The site on this DUF86 domain-containing protein from Micrococcales poses a problem of mixed chemistry. Its largely helical surface sets valines, an alanine and a phenylalanine beside arginines and polar amides. A binder has to cover the greasy parts without stranding neighbouring polar groups, which give up water when buried and need partners in return.

Target sequence: MPSNQDRTERWLFDLAVNLDHAAELVGRGHAAYDTDLALRLAFEALCNRVGDLAKRLIAADESRFAHPIWRQAARNRDFGVHYYDRVDEQALWVTVAVSFPELRLHLEE

Starting binder, an 84-residue miniprotein: SKLKKLKDFLKKQLEAIKDLAKESEAAAKIFLKFFNALQAVEELEEKIEKGEIDEEEIEESYEKLKKAAKPIAKEAEALKKALQ

Predicted starting complex, target first:
């Protein structure tokens, strides 16, 4: 029977995989992102998955995932639910291109 | 309300730096800081709507968010001057 620690390690592995995929997509450049709807939808899906994983990790072990970056990441679960009609493609780009590499570094802690 | 004014301020800041953030890594990092602050304001609004937070906690959270936003705004102004 998988322990809570086993599930946490699985979620961290899944998170790393998604962050690495995001880095590959960012590497295509902002110009590709601006002109390719499929790429923008992929970024949204990645934000949702990363946010959901971060939320699960925090719920499983609040002290381990206490650094504010985890709660910041968890907020990304709701991309695509537009509280503002103006959640724009730039917020999505910056989240994936700037925030995700920072989060990736916190996996090594 | 004070919280609505802070929310509107953050939205204006995001719009003002949005195009620069496409071209400048420094501007993109500032954009992210404003966006994170806006998300925190939205989280506080949700707690208020759900009745999950009392008046003292609301005031403390508001003051922390307001205090955090000031240095971001100063950083944004300095960057805009440097790029003129």

All structures and outcomes here come from computation, so real binding may differ.

The binder initially leans on its second helix. Its Phe31, Leu32 and Phe35 cover a mostly nonpolar target patch that includes Phe79, Ala91, Val94 and Val98, while its Asn36, Gln39 and Glu43 meet the target's Gln72 and Arg75. From the first helix, Lys22 rests against the target's His30. Each candidate makes one or more swaps in the incumbent, the best design so far.

## Candidate 1: positions 11 and 22

With tyrosine in place of Lys11 and phenylalanine in place of Lys22, one would expect the binder to hold the target more weakly than the starting design does. Lys11 has no stable contact to lose, whereas Lys22 lies against the target's His30. The variant cannot be placed reliably, so neither ring can be singled out, and both swaps are dropped.

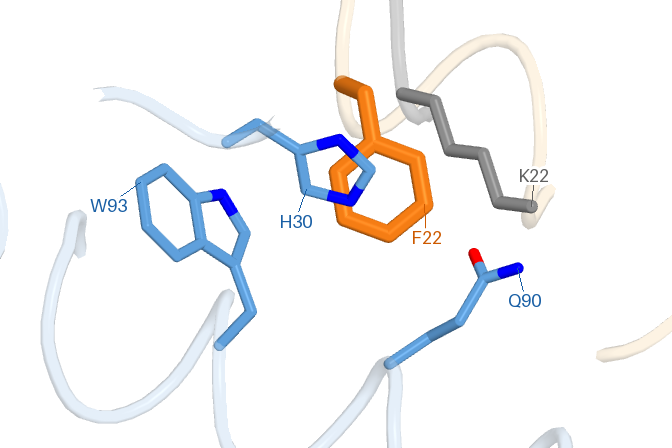
Phenylalanine in place of Lys22 near His30, Gln90 and Trp93, with the old side chain gray, the new one orange and target residues blue. In every panel, a dashed line is a polar contact in that particular model; the description keeps to bonds found in a majority of the models.

## Candidate 2: position 28

With arginine in place of Ala28, predicted binding suffers. The alanine only grazes the target's Val94 and Val98, and the variant has no dependable docking arrangement. A long, charged side chain is plausibly hard to accommodate beside two valines. Alanine stays.

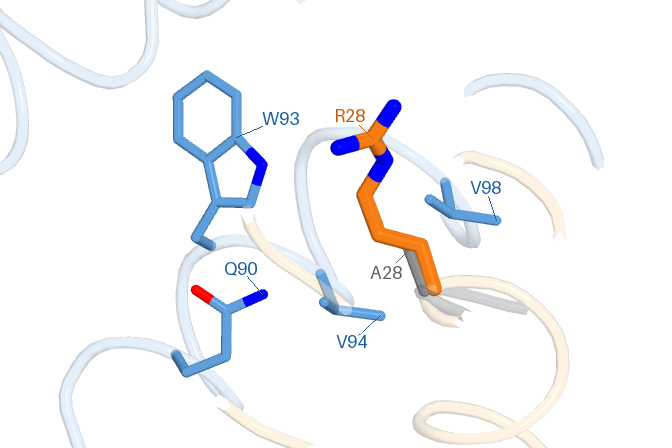
Arginine in place of Ala28, laid onto the earlier pose near the target's Trp93, Val94 and Val98.

## Candidate 3: positions 11 and 15

The variant with arginine in place of Lys11 and glutamine in place of Glu15 is predicted to bind more tightly than the incumbent. Neither original residue engages the target consistently. Now Arg11 forms a salt bridge, a pairing of opposite charges, with the target's Asp85, and Gln15 lies against its Val87. The binder's Lys18 also gains contact with the target's Arg86 and Val87. The first helix appears better engaged, though the credit cannot be divided. Both swaps carry forward.

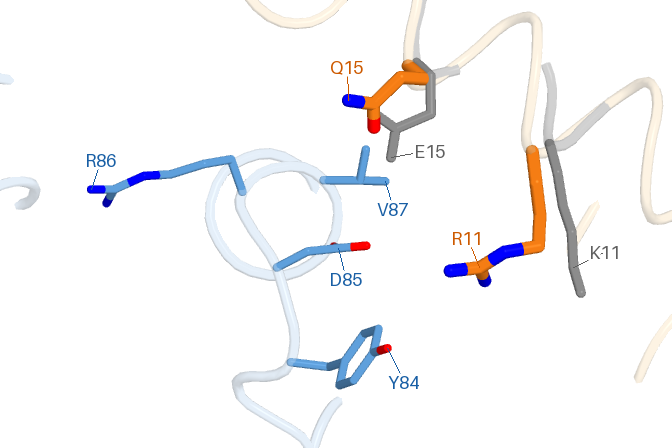
Arginine in place of Lys11 and glutamine in place of Glu15, with the target's Asp85, Arg86 and Val87.

## Candidate 4: position 14

Glutamine in place of Leu14 probably lowers modelled affinity a great deal. Leucine sits against the target's Val87, hydrocarbon on hydrocarbon, while the glutamine variant finds no convincing position on the target. A polar amide may be a poor substitute in this nonpolar setting, and leucine is retained.

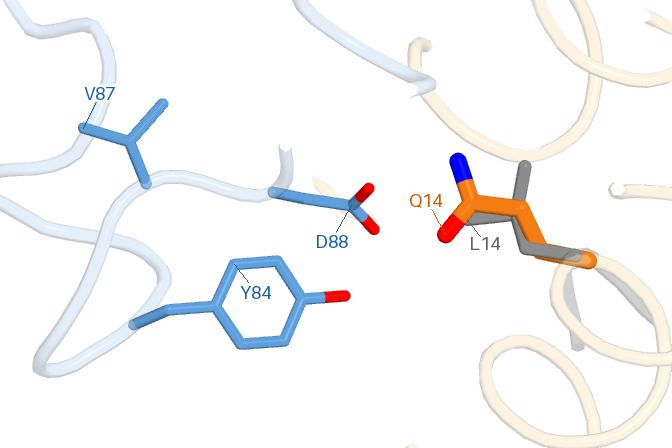
Glutamine in place of Leu14, with the target's Tyr84, Val87 and Asp88.

## Candidate 5: position 32

The expected consequence of proline in place of Leu32 is greatly weakened binding. Leucine covers the target's Val94, Val98 and Ser99; with proline, the complex becomes uncertain. Proline lacks the backbone hydrogen that helical hydrogen bonding needs, so it may distort the second helix. The incumbent stands.

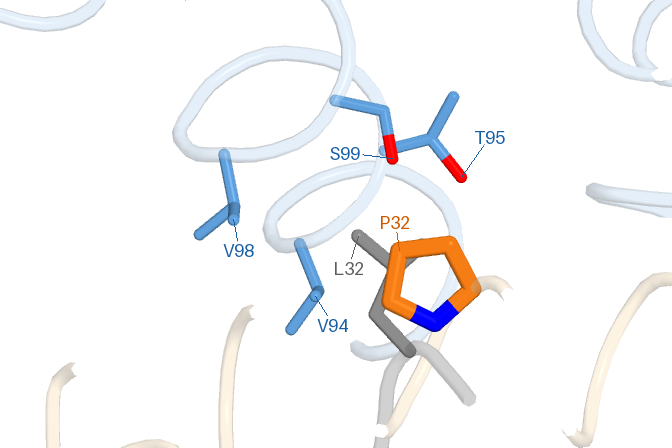
Proline in place of Leu32, with the target's Val94, Thr95, Val98 and Ser99.

## Candidate 6: positions 11, 22, 32 and 40

Putting valine in place of Arg11, asparagine in place of Lys22, tyrosine in place of Leu32 and valine in place of Ala40 seems to hurt predicted binding badly. The swaps remove the charge paired with the target's Asp85, alter the residues facing its His30 and Val94, and add bulk where alanine skims its Arg75. With no trustworthy structure, the cause stays unresolved, and none is kept.

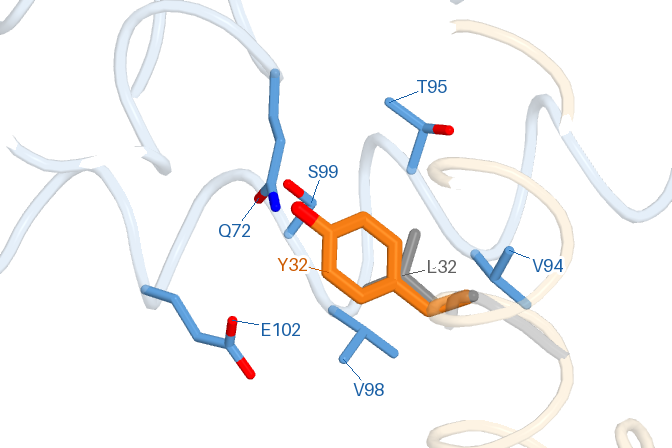
Tyrosine in place of Leu32, laid onto the earlier pose near the target's Val94, Val98 and Ser99.

## Candidate 7: position 32

With alanine in place of Leu32, one would expect much weaker binding than the incumbent's. Alanine suits helices, so a broken backbone is an unlikely explanation. More plausibly, this version of the binder depends on leucine's reach to the target's Val94, Val98 and Ser99. The variant has no well-defined bound position and is set aside.

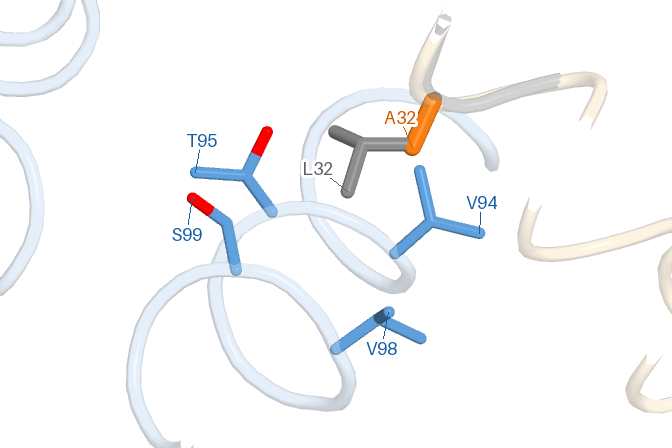
Alanine in place of Leu32, laid onto the earlier pose beside the target's Val94, Val98 and Ser99.

## Candidate 8: position 43

With glutamine in place of Glu43, computed binding suffers severely. Glutamate forms a salt bridge with the target's Arg75, and the glutamine variant cannot be docked with confidence. Because the two side chains are nearly the same shape, the negative charge is probably what matters. Glutamate remains.

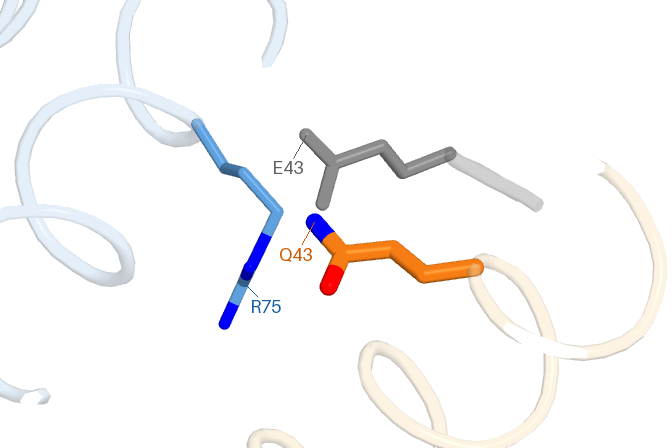
Glutamine in place of Glu43, with the target's Arg75.

## Candidate 9: position 39

The variant with asparagine in place of Gln39 is expected to bind less tightly. In the incumbent, glutamine lies along the target's Arg75 and hydrogen-bonds to its Asn76. Asparagine offers the same amide on a chain one carbon shorter, which may not reach, although the variant's placement is too uncertain to confirm this. The swap is dropped.

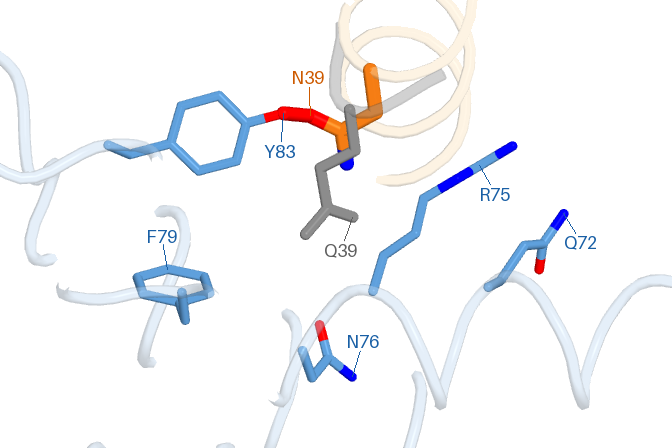
Asparagine in place of Gln39, with the target's Gln72, Arg75 and Asn76.

## Candidate 10: position 21

Serine in place of Ala21 probably boosts modelled affinity by a wide margin. Alanine merely touches the target's Gln90, whereas serine's hydroxyl hydrogen-bonds to it, apparently supplying a polar partner for little extra bulk. Nearby contacts shift: the binder's Lys18 gains the target's Gln90 and loses its Arg86, while the binder's Leu14 and Gln15 leave the target's Val87. This becomes the incumbent.

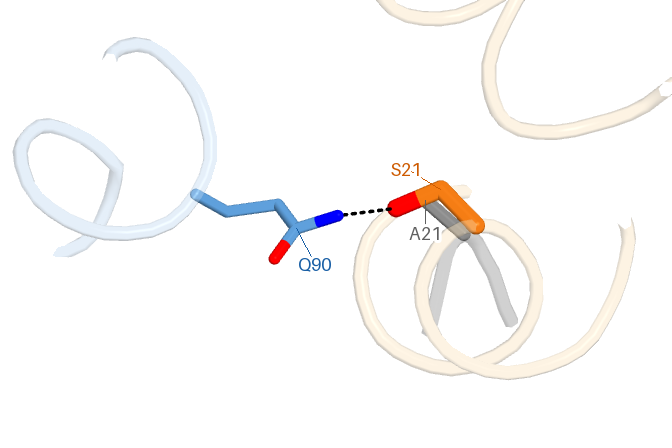
Serine in place of Ala21, with the target's Gln90.

## Candidate 11: position 39

The predicted consequence of leucine in place of Gln39 is weakened binding. Leucine rests on the target's Arg75 but cannot reproduce glutamine's hydrogen bond to its Asn76. Together with the asparagine result, this suggests that the position needs both a polar tip and enough length to deliver it. Glutamine stays.

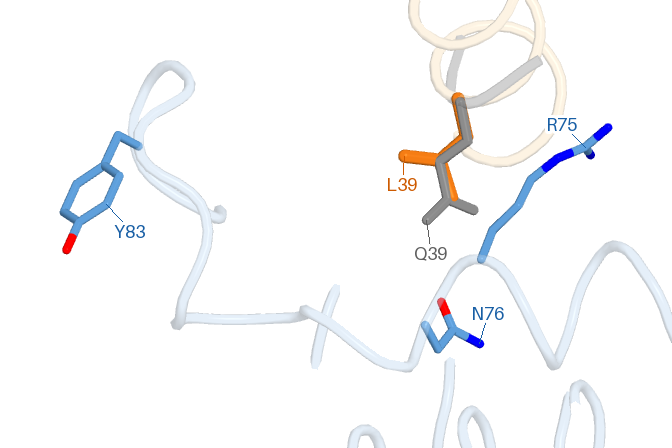
Leucine in place of Gln39, with the target's Arg75, Asn76 and Tyr83.

## Candidate 12: positions 14 and 35

Glutamate in place of Leu14, together with tyrosine in place of Phe35, seems to hurt computed binding greatly. Leu14 has no lasting target contact at this stage, but glutamate brings a negative charge close to the target's Asp88. Tyrosine keeps phenylalanine's contacts with the target's Phe79 and Ala91, while the binder's Gln39 loses its hydrogen bond to the target's Asn76. Charge repulsion and the added hydroxyl could each contribute, and neither swap survives.

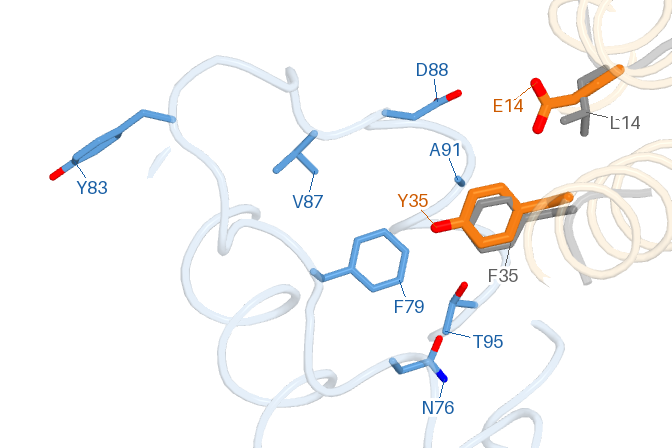
Glutamate in place of Leu14 and tyrosine in place of Phe35, with the target's Phe79, Asp88 and Ala91.

## Candidate 13: position 31

With methionine in place of Phe31, one would expect tighter binding than the incumbent's. Both side chains touch the target's Gln90, Ala91 and Val94, but flexible methionine may fit them more comfortably than a rigid ring. The binder's Gln15 and Lys18 also regain contact with the target's Val87 and Arg86, respectively. Methionine carries forward.

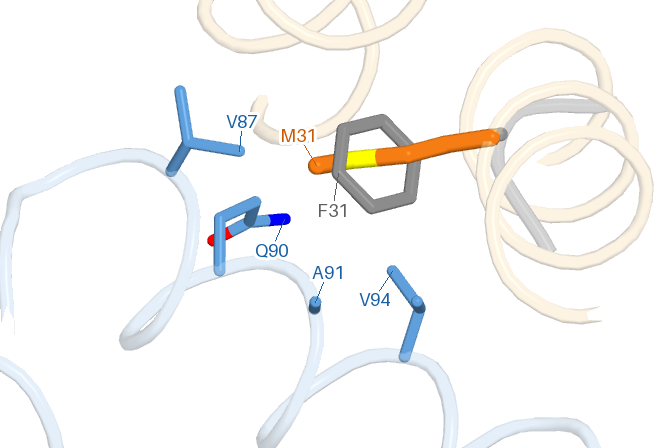
Methionine in place of Phe31, with the target's Gln90, Ala91 and Val94.

## Candidate 14: positions 31 and 39

With valine in place of Met31 and leucine in place of Gln39, predicted binding suffers heavily. The short valine reaches only the target's Val94, giving up Gln90 and Ala91. Leucine touches the target's Arg75 and Phe79 but forfeits the hydrogen bond to Asn76, and the binder's Glu46 now sits near the target's like-charged Asp78. Leucine was already unfavorable alone, so valine's share is uncertain. Both are discarded.

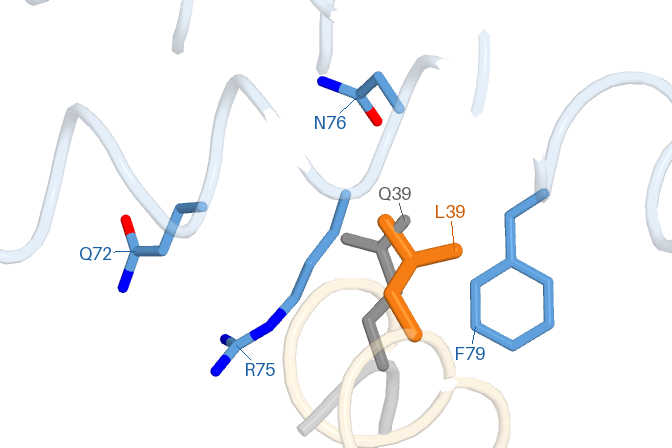
Leucine in place of Gln39, with the target's Arg75, Asn76 and Phe79.

## Candidate 15: position 15

The variant with arginine in place of Gln15 is predicted to bind about as tightly as the incumbent. Either residue lies against the target's Val87, probably through its hydrocarbon stem, and the new charge gains no salt bridge. Glutamine is kept.

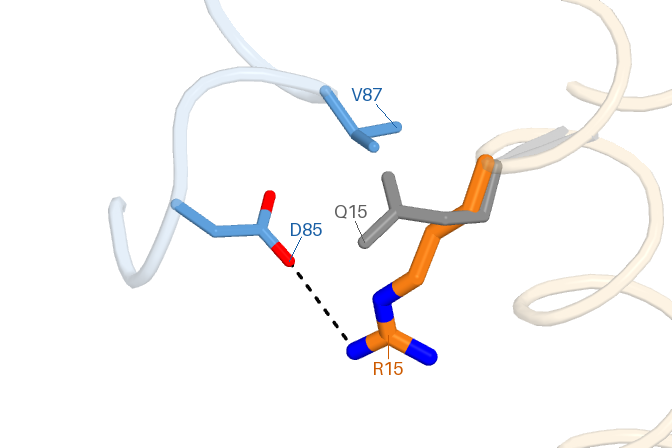
Arginine in place of Gln15, with the target's Asp85 and Val87.

## Candidate 16: positions 18, 29, 32 and 48

Combining valine in place of Lys18, arginine in place of Lys29, alanine in place of Leu32 and histidine in place of Ile48 probably boosts modelled affinity. Val18 keeps lysine's contacts with the target's Arg86, Val87 and Gln90 while removing a positive charge beside Arg86, which now forms a salt bridge with the binder's Asp19. Position 29 still just brushes the target's Val98, and position 48 has no regular contact. The binder's Glu43 packs against the target's Arg75, while its Gln15 slips off the target's Val87.

Ala32 touches the target's Val94 and Val98 but loses Ser99. This swap was very costly alone in an earlier design, so improvements elsewhere may be making it tolerable. All four swaps carry forward, with none individually credited.

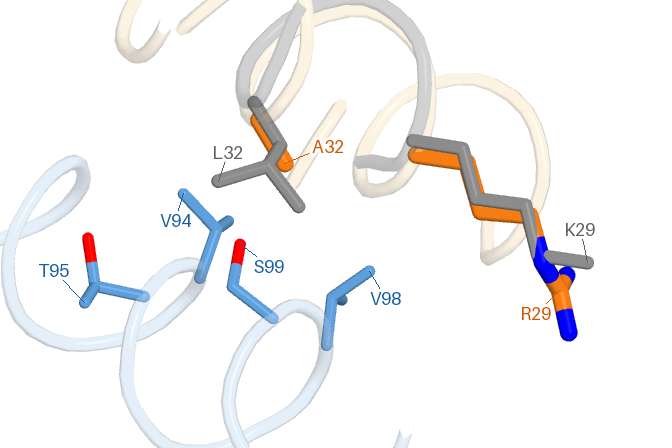
Alanine in place of Leu32 and arginine in place of Lys29, with the target's Val94, Val98 and Ser99.

## Candidate 17: position 22

The expected consequence of histidine in place of Lys22 is roughly preserved binding. Lysine touches the target's His30 and Gln90 but holds a positive charge near its Arg86. Histidine keeps only the Gln90 contact, so lost packing and relieved repulsion may cancel. Lysine stays.

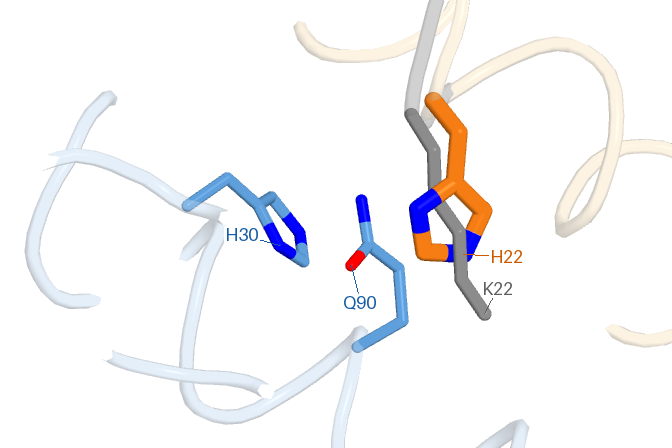
Histidine in place of Lys22, with the target's His30 and Gln90.

## Candidate 18: position 19

Glutamine in place of Asp19 seems about neutral for predicted binding. The salt bridge to the target's Arg86 fades to a glancing contact, and the binder's Val18 and Lys22 are no longer close to that arginine, while its Gln15 returns to the target's Val87. This salt bridge appears dispensable, perhaps because those shifts offset its loss. The incumbent is unchanged.

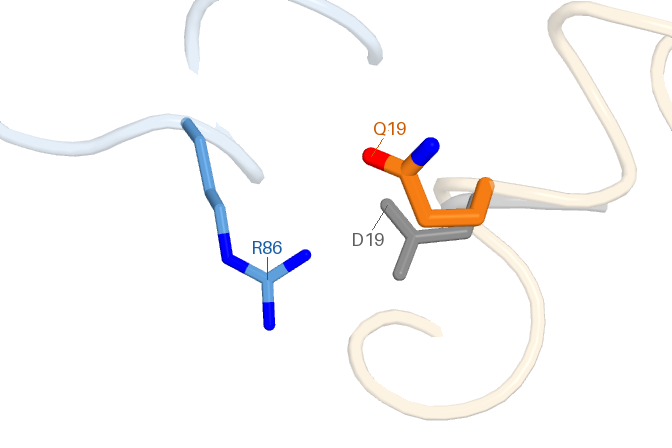
Glutamine in place of Asp19, with the target's Arg86.

## What this target wants

The best design is candidate 16, with a confidently modelled interface and far stronger predicted binding than the start. It carries Arg11, Gln15, Val18, Ser21, Arg29, Met31, Ala32 and His48.

Final binder: SKLKKLKDFLRKQLQAIVDLSKESEAAARIMAKFFNALQAVEELEEKHEKGEIDEEEIEESYEKLKKAAKPIAKEAEALKKALQ

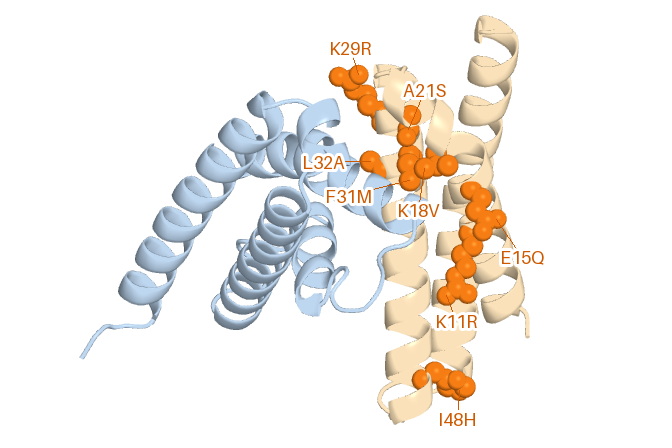
The final complex, with the target pale blue, the binder pale orange and side chains that differ from the start as orange spheres.

The predictions favor a nonpolar centre with precisely placed polar partners around it. On the binder's second helix, that means a long, flexible nonpolar side chain at 31 against the target's Gln90, Ala91 and Val94, and the retained phenylalanine at 35 against its Phe79 and Ala91. Position 32 faces the target's Val94 and Val98 and takes leucine, with alanine tolerated only alongside other changes. Further along, the binder's Asn36 hydrogen-bonds to the target's Gln72, position 39 needs glutamine's reach to the target's Asn76, and position 43 needs a negative charge, which finally pairs with the target's Arg71 and Arg75.

On the first helix, the clearest predicted gain is a small hydroxyl at 21 for the target's Gln90. Valine at 18 suits the target's Arg86 and Val87, while binder positions 15, 19 and 22 each accept an alternative with little change. The predictions argue against proline at 32, arginine at 28, polar or acidic replacements for Leu14, a shorter or nonpolar residue at 39, and neutralizing the binder's Glu43.